# Mutating a nanobody against a RelE/ParE family toxin

The target was a bacterial type II toxin-antitoxin system RelE/ParE family toxin.

Target sequence: MAWTIEYTDPAVKALRKLDRAQARRITAYIRELTGLDDPHQRGKGLTGPLAGLWRYRVGDYRIICDLNADRLAIIALTIEHRSQAYR

Starting nanobody sequence: QVQLVESGGGLVQPGRSLRLSCAASGYSGVPYRTAWYRQAPGKQRELVASIDILGDIEYADSVKGRFTISRDNGKNTVYLQMNSLKPEDTAVYYCNVHFNNYWGQGTQVTVSS

A model of the two together, with the target as the first chain:
């Protein structure tokens, strides 16, 4: 079964603000997750208000994803620099 | 439930142009990659052009310089402008969103004198 990849409007906007090389590293990483038996094999599950979501790290960036098993979709919700995530 | 609708195919003379559209609905975000493939009778389906969410574009060598892929994010529609059409371009054209998971029904393009 092949997982699909979607990006929310905020995630696309964040990607387009990055230099092309960093944006490409992030999209390549997310694409590589589709080659796993289960994308939960990487990253970490979030707790608290974000419980049920998954986080991946690519360089200095964190990507918050909804891993929807019913649709087999990896949905990138937000992409943030880790220094901004210290709030 | 993703739905894909291709349109714009037809019968044209060599050297003319057609514009194909792929309208997609039923998913919650922007697909990472949208691509056009084509399949002529007796041949394997081949990539024609693709565009991703960063605007990176790929073309098959056989269509480079003649075909242009573009996206209208406001309408969630991807276009394939096909100029200088040749008989070798005759095929059913399919759009695909994401890597091989969602396909349209196809639209026939026939280039014949």
């Amino acid at each position: 079964m092949a997982w699909t990849i979607e990006y929310t409007d905020p995630a696309v906007k964040a990607l387009r603000k990055l230099d092309r090389a960093q944006a490409r590293r992030i999209t390549a990483y997310i694409r590589e997750l589709t080659g796993l038996d289960d994308p939960h094999q990487r990253g970490k599950g979030l707790t608290g208000p974000l419980a049920g979501l998954w986080r991946y790290r690519v360089g200095d960036y964190r990507i918050i994803c909804d891993l929807n098993a019913d649709r087999l979709a990896i949905i990138a919700l937000t992409i943030e620099h880790r220094s901004q995530a210290y709030r | 439930q993703v739905q894909l609708v291709e349109s714009g195919g037809g019968l044209v003379q060599p050297g003319r142009s057609l514009r194909l559209s792929c309208a997609a609905s039923g998913y919650s975000g922007v697909p990472y990659r949208t691509a056009w493939y084509r399949q002529a009778p007796g041949k394997q389906r081949e990539l024609v052009a693709s565009i991703d969410i960063l605007g990176d574009i790929e073309y098959a060598d056989s269509v480079k310089g003649r075909f242009t892929i573009s996206r209208d994010n406001g309408k969630n529609t991807v276009y394939l402008q096909m100029n200088s059409l040749k008989p070798e371009d005759t095929a059913v054209y399919y759009c695909n969103v994401h890597f091989n998971n969602y396909w349209g029904q196809g639209t026939q393009v026939t280039v014949s004198s």

Every structure and binding effect here is a computed prediction, presumably a reasonable guess, and none was measured.

## R33→D

The first mutant reversed the charge of R33 in the binder's CDR1, which had no consistent contact with the target. Think of R33→D as a predicted downgrade to binding. The mutant could not be placed reliably on the target, a result the contacts did not explain. The starting design remained the parent sequence, the best so far and the basis for the next mutant.

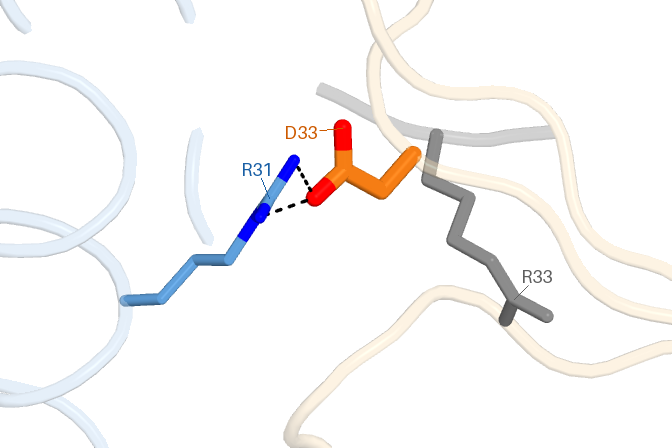
R33→D near target R31, with the old side chain gray, the new one orange and the target's residues blue. Here and below, any dashes link polar atoms that lie close in one sampled model; only those that persist from model to model count as bonds in the text.

## I53→R

In CDR2, I53 rested against target Y7, and its backbone hydrogen-bonded to target R16. The predicted outcome for I53→R, compared with the parent sequence, was a large loss. No dependable binding mode emerged, perhaps because a long, charged side chain fitted poorly in a snug hydrophobic site.

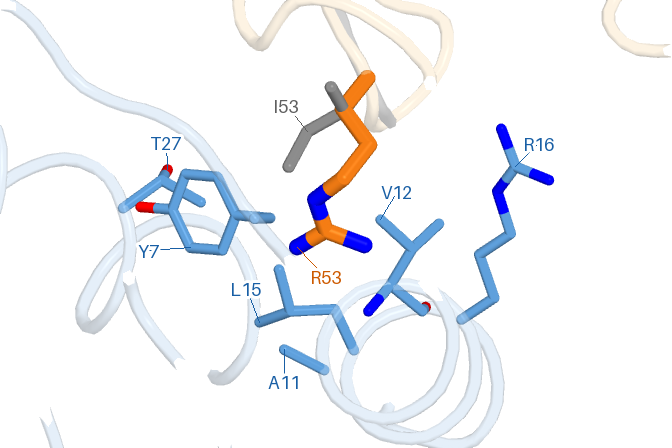
I53→R laid onto the parent's pose, near target Y7, V12, L15 and R16.

## G55→D

G55, also in CDR2, made no lasting target contact. In this binder, G55→D was predicted to boost binding. The aspartate only grazed target R16 and R20, while binder D52 lost its salt bridge to target R24 and binder D56 stopped packing against that arginine. Extra negative charge beside an arginine-rich surface may have outweighed those losses. This mutant became the parent sequence.

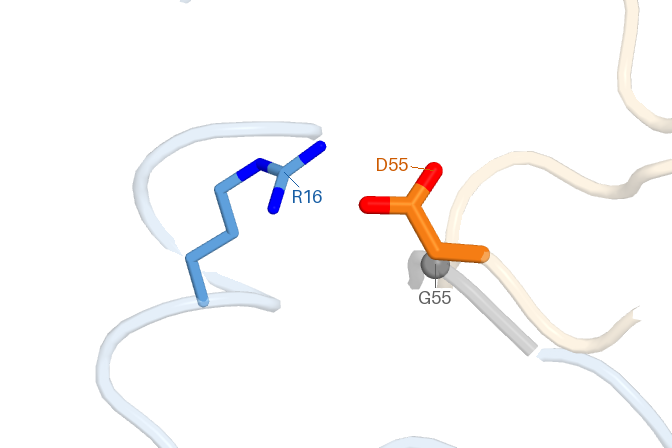
G55→D beside target R16.

## D56→Y

The neighbouring D56 formed salt bridges with target R20 and R24. With D56→Y, the binder's modelled hold on the target loosened, and its placement became uncertain. A neutral tyrosine cannot pair with the arginines' charges, which probably accounted for the loss.

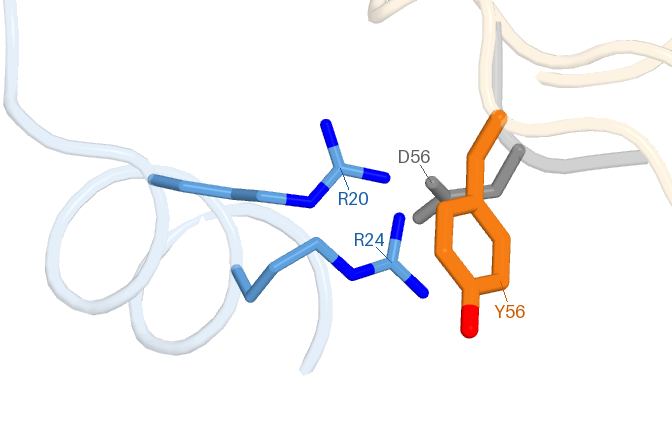
D56→Y with target R20 and R24.

## L54→V

L54 in CDR2 nestled against target L15, A23 and R24, with a backbone hydrogen bond to target R20. Against the target, L54→V made for a far worse binder in the prediction. No convincing complex formed. The site seemed to require leucine's particular shape, and valine is shorter and branches closer to the backbone.

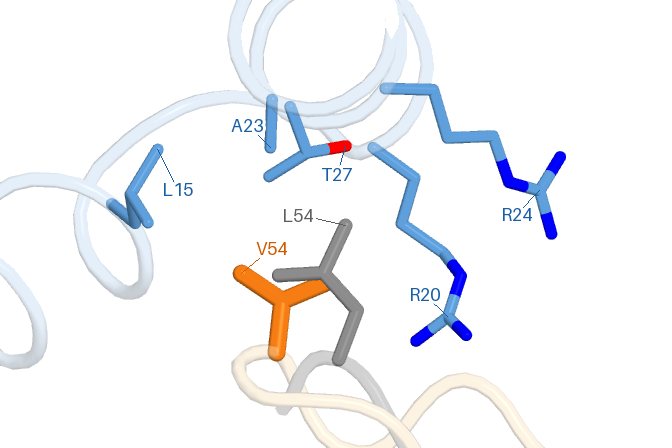
L54→V among target L15, R20, A23 and R24.

## V30→T

V30 in CDR1 shared a backbone-to-backbone hydrogen bond with target Y7 and leaned on target V12. The V30→T mutant's affinity was estimated to be far higher than that of the parent sequence.

Threonine kept the backbone bond but gave up the V12 contact. Elsewhere, the binder's framework residue V2 settled against target R71, and binder S28 traded a hydrogen bond to target E6 for packing against target I75. Threonine retains valine's strand-favoring branched shape while adding a hydroxyl, which may have let the loop shift without breaking its pairing. The parent sequence now carried G55→D + V30→T.

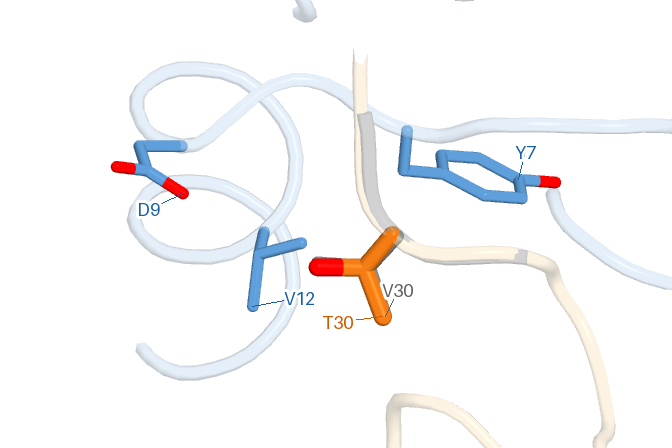
V30→T with target Y7, D9 and V12.

## H98→D

In this parent sequence, H98 of CDR3 only brushed target T4. Think of H98→D as an expected step down in binding.

The aspartate packed against target T4 and I5 and hydrogen-bonded to the I5 backbone. However, binder Y32 lost its hydrogen bond to target R31, and binder V2 and S28 no longer packed against target R71 and I75. The local gains apparently came at a greater cost elsewhere.

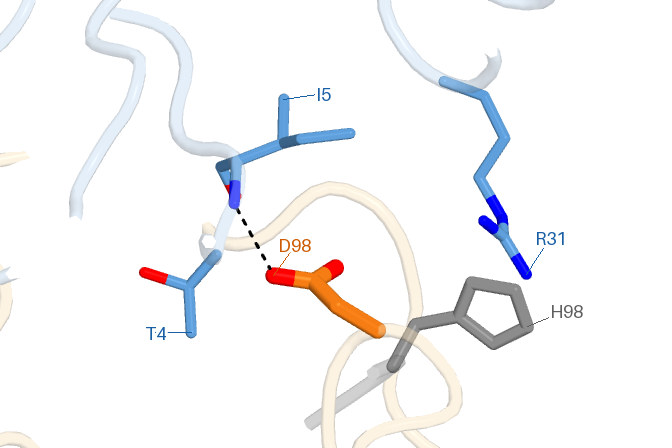
H98→D with target T4, I5 and R31.

## H98→N

Neutral asparagine next replaced the same histidine at the edge of target T4. The computed outcome for H98→N, relative to the parent sequence, was a large loss.

Asparagine hydrogen-bonded to target T4 and the I5 backbone, but binder Y32 lost its own backbone bond to I5, and the packing against target R71 and I75 again disappeared. Both replacements suggested that engaging I5 from this position disturbed Y32, whatever the charge.

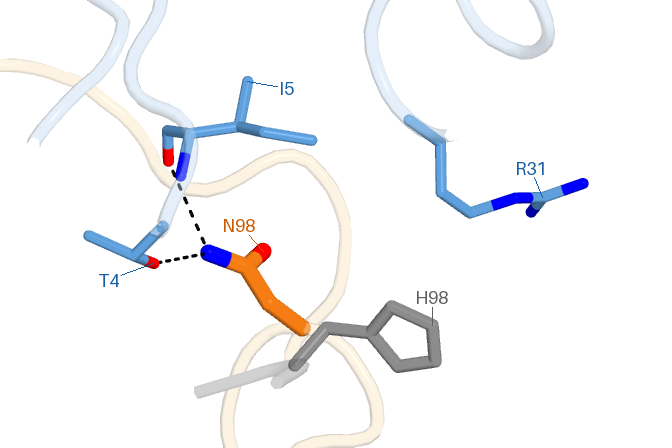
H98→N with target T4, I5 and R31.

## Y27→R

Y27 in CDR1 lay against target E6. In this binder, Y27→R reduced predicted binding. The arginine formed no salt bridge with E6 and merely skimmed target R71, while binder V2 and S28 lost their contacts with target R71 and I75. The tyrosine may have been bracing this end of the loop.

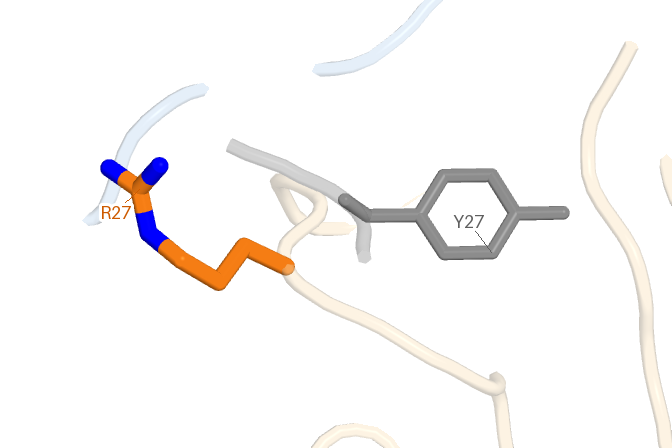
Y27→R, with the parent binder laid onto the mutant's pose and no target residue near enough to draw.

## S28→N

S28 in CDR1 hydrogen-bonded to target R71, packed against target I75 and bonded through its backbone to target E6. With S28→N, the predicted hold on the target loosened sharply.

Of those contacts, only the backbone bond survived. Binder G26 and H98 gained contacts, but binder V2 and F99 stopped packing against target R71 and T34, respectively. The longer amide probably could not fit where the small hydroxyl had.

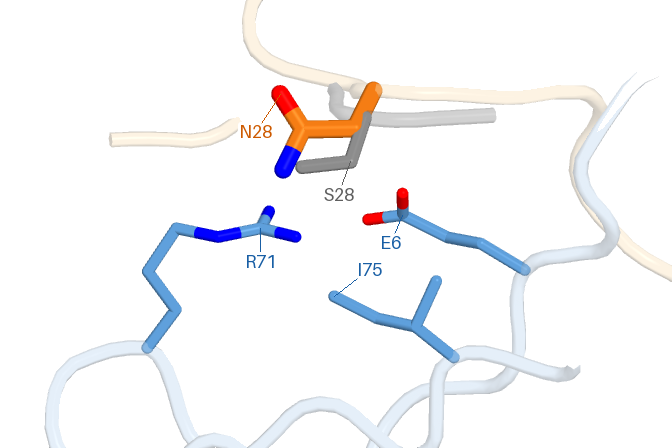
S28→N with target E6, R71 and I75.

## G26→Q

G26, at the start of CDR1, made only glancing contact with target R71. G26→Q was expected to make for a much worse binder. Glutamine engaged R71 no more closely, and packing against target R71, I75 and T34 was lost, despite gains at target E6, V12 and T27. Glycine may have allowed a backbone shape that glutamine disfavors.

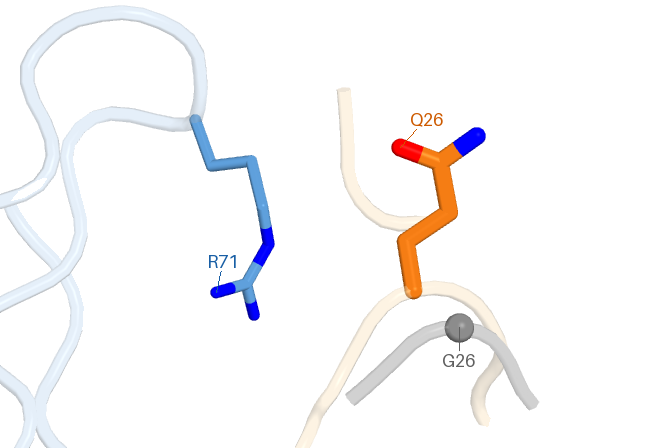
G26→Q beside target R71.

## Y27→H

This mutant put a smaller ring in place of binder Y27, which rested on target E6. The affinity of Y27→H was estimated to be far below that of the parent sequence. Like arginine, histidine left E6 and scarcely reached target R71, and the same contacts of binder V2 and S28 vanished. An aromatic ring alone was apparently not enough to brace the loop.

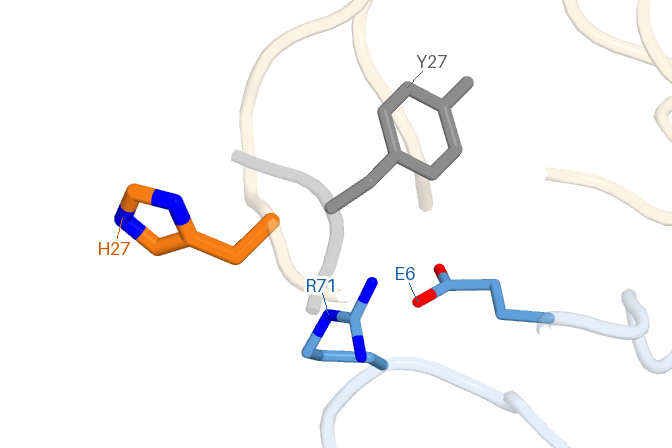
Y27→H with target E6 and R71.

## S28→T

Threonine added a methyl group to binder S28, which contacted target E6, R71 and I75. Think of S28→T as a predicted upgrade to binding. The contacts stayed the same, so they did not explain the gain. Plausibly the hydroxyl kept its role while the methyl stiffened the loop or fitted more closely against I75. S28→T joined G55→D + V30→T in the parent sequence.

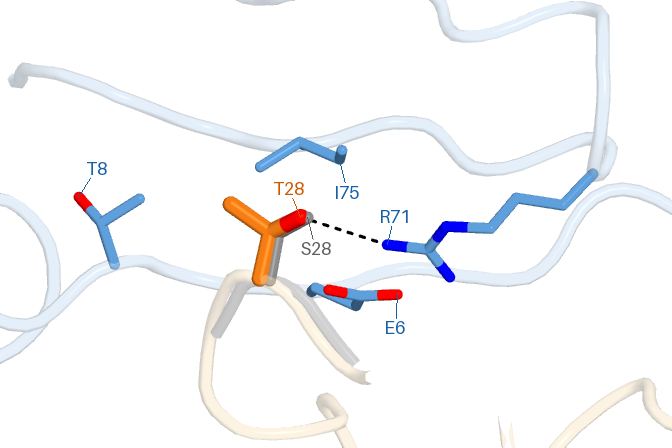
S28→T with target E6, T8, R71 and I75.

## Y32→I

Y32 in CDR1 packed against target I5, Y7, T27 and R31, paired its backbone with that of I5 and hydrogen-bonded to R31. The modelled outcome for Y32→I, set against the parent sequence, was a heavy loss. No reliable pose remained. Isoleucine lacks both the broad ring and the hydroxyl, so it probably could not bridge the target's strand and helix.

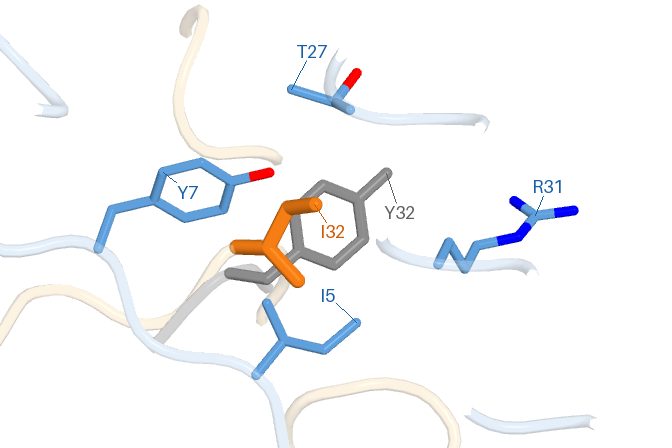
Y32→I among target I5, Y7, T27 and R31.

## L54→F

Binder L54 now sat against target A23 and R24, its backbone still bonded to target R20. In this binder, L54→F greatly reduced computed binding. The complex could not be modelled with confidence. With smaller valine and bulkier phenylalanine both disfavored, shape appeared to matter more than hydrophobicity alone.

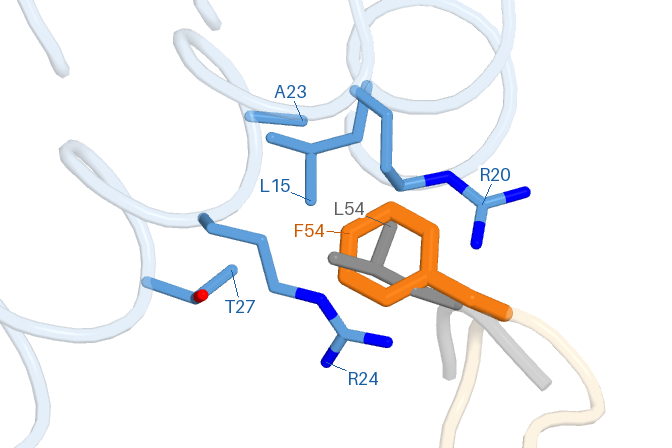
L54→F among target L15, R20, A23 and R24.

## I53→F

An aromatic ring replaced binder I53, which touched target Y7 and bonded through its backbone to target R16. With I53→F, the binder's predicted grip slackened greatly, leaving no well-defined pose. Like arginine, phenylalanine was probably too large for the space beside Y7.

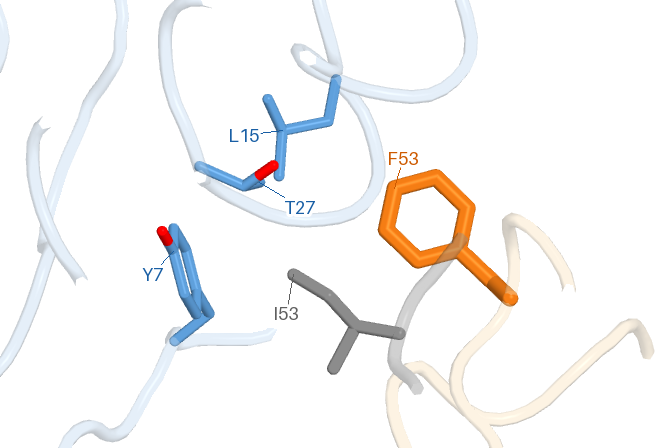
I53→F with target Y7, L15 and T27.

## I53→V

Valine trimmed one carbon from the same isoleucine, next to target Y7 and R16. I53→V made for a worse binder in the prediction.

Valine still touched Y7 but lost the backbone bond to R16. Farther away, binder V2 and T28 let go of target R71 and I75, although other contacts formed. Isoleucine seemed to fill this site best, with a slightly smaller residue costing less than a larger one.

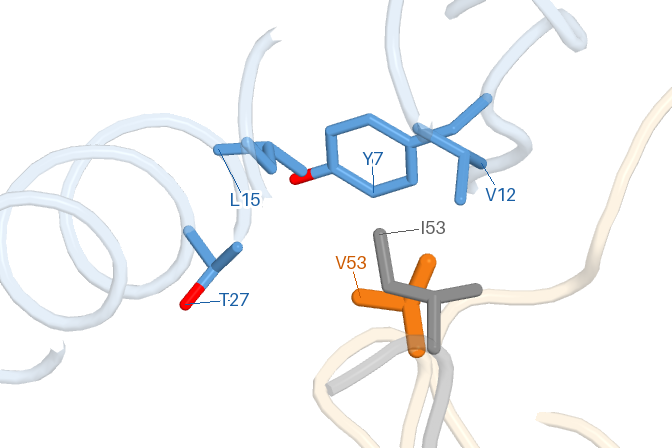
I53→V with target Y7, V12, L15 and T27.

## G29→R

G29 in CDR1 hydrogen-bonded through its backbone to target E6. The G29→R mutant's affinity was estimated to be much lower than that of the parent sequence. Its position on the target was unresolved. Where the loop ran so close to the target's strand, there was probably no room for a large side chain, even one opposite in charge to E6.

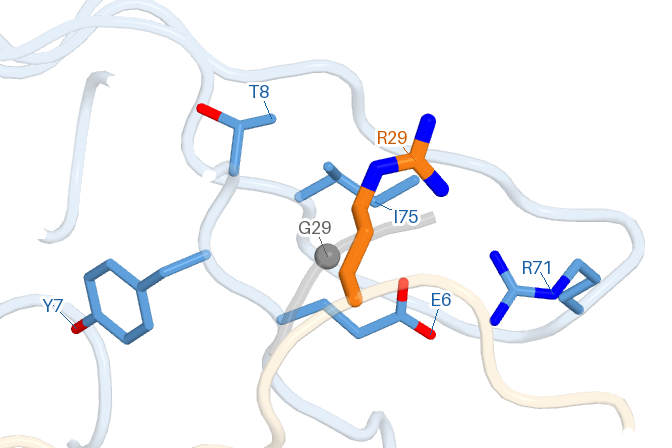
G29→R with target E6, Y7, T8, R71 and I75.

## T30→G

T30 in CDR1 contacted the target through a backbone-to-backbone hydrogen bond with Y7. Think of T30→G as a major downgrade to predicted binding. No trustworthy pose was found. Glycine can make the same bond, but its flexibility probably undermined the extended shape that valine and threonine both favor.

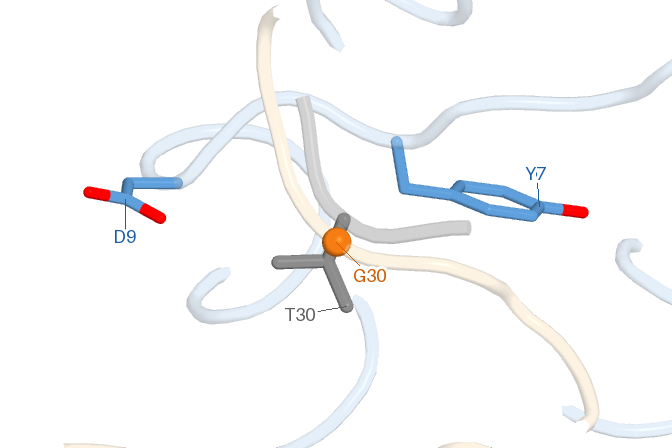
T30→G with target Y7 and D9.

## S28→T + V30→T + G55→D

The best design overall carried these three mutations and was predicted to bind far better than the starting nanobody.

Final sequence: QVQLVESGGGLVQPGRSLRLSCAASGYTGTPYRTAWYRQAPGKQRELVASIDILDDIEYADSVKGRFTISRDNGKNTVYLQMNSLKPEDTAVYYCNVHFNNYWGQGTQVTVSS

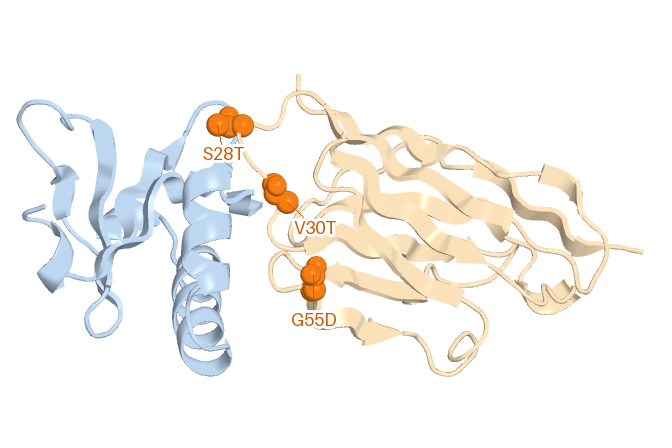
The final complex, with the target pale blue, the binder pale orange and the mutated side chains as orange spheres.

## What this target wants from a binder

The predictions favored a CDR1 running along target I5, E6 and Y7, held by backbone hydrogen bonds from binder positions 28, 29, 30 and 32. Threonine did best at 28, where it also reached target R71 and I75, and at 30, where it probably supported an extended backbone. Tyrosine was preferred at binder positions 27 and 32, and glycine at 26 and 29, though few alternatives were tried.

In CDR2, the predictions favored closely fitted aliphatic residues followed by acidic ones. Binder I53 lay against target Y7, and binder L54 against target A23 and R24. In the final model, binder D55 formed a salt bridge with target R16, and binder D56 with target R20 and R24. From CDR3, F99 added packing against target R31 and T34, but was never varied.

The predictions argued against resizing binder I53 or L54, removing the charge of D56, making position 30 flexible or reversing the charge of R33. They also disfavored aspartate and asparagine at binder position 98, where new local hydrogen bonds came with the loss of existing contacts elsewhere.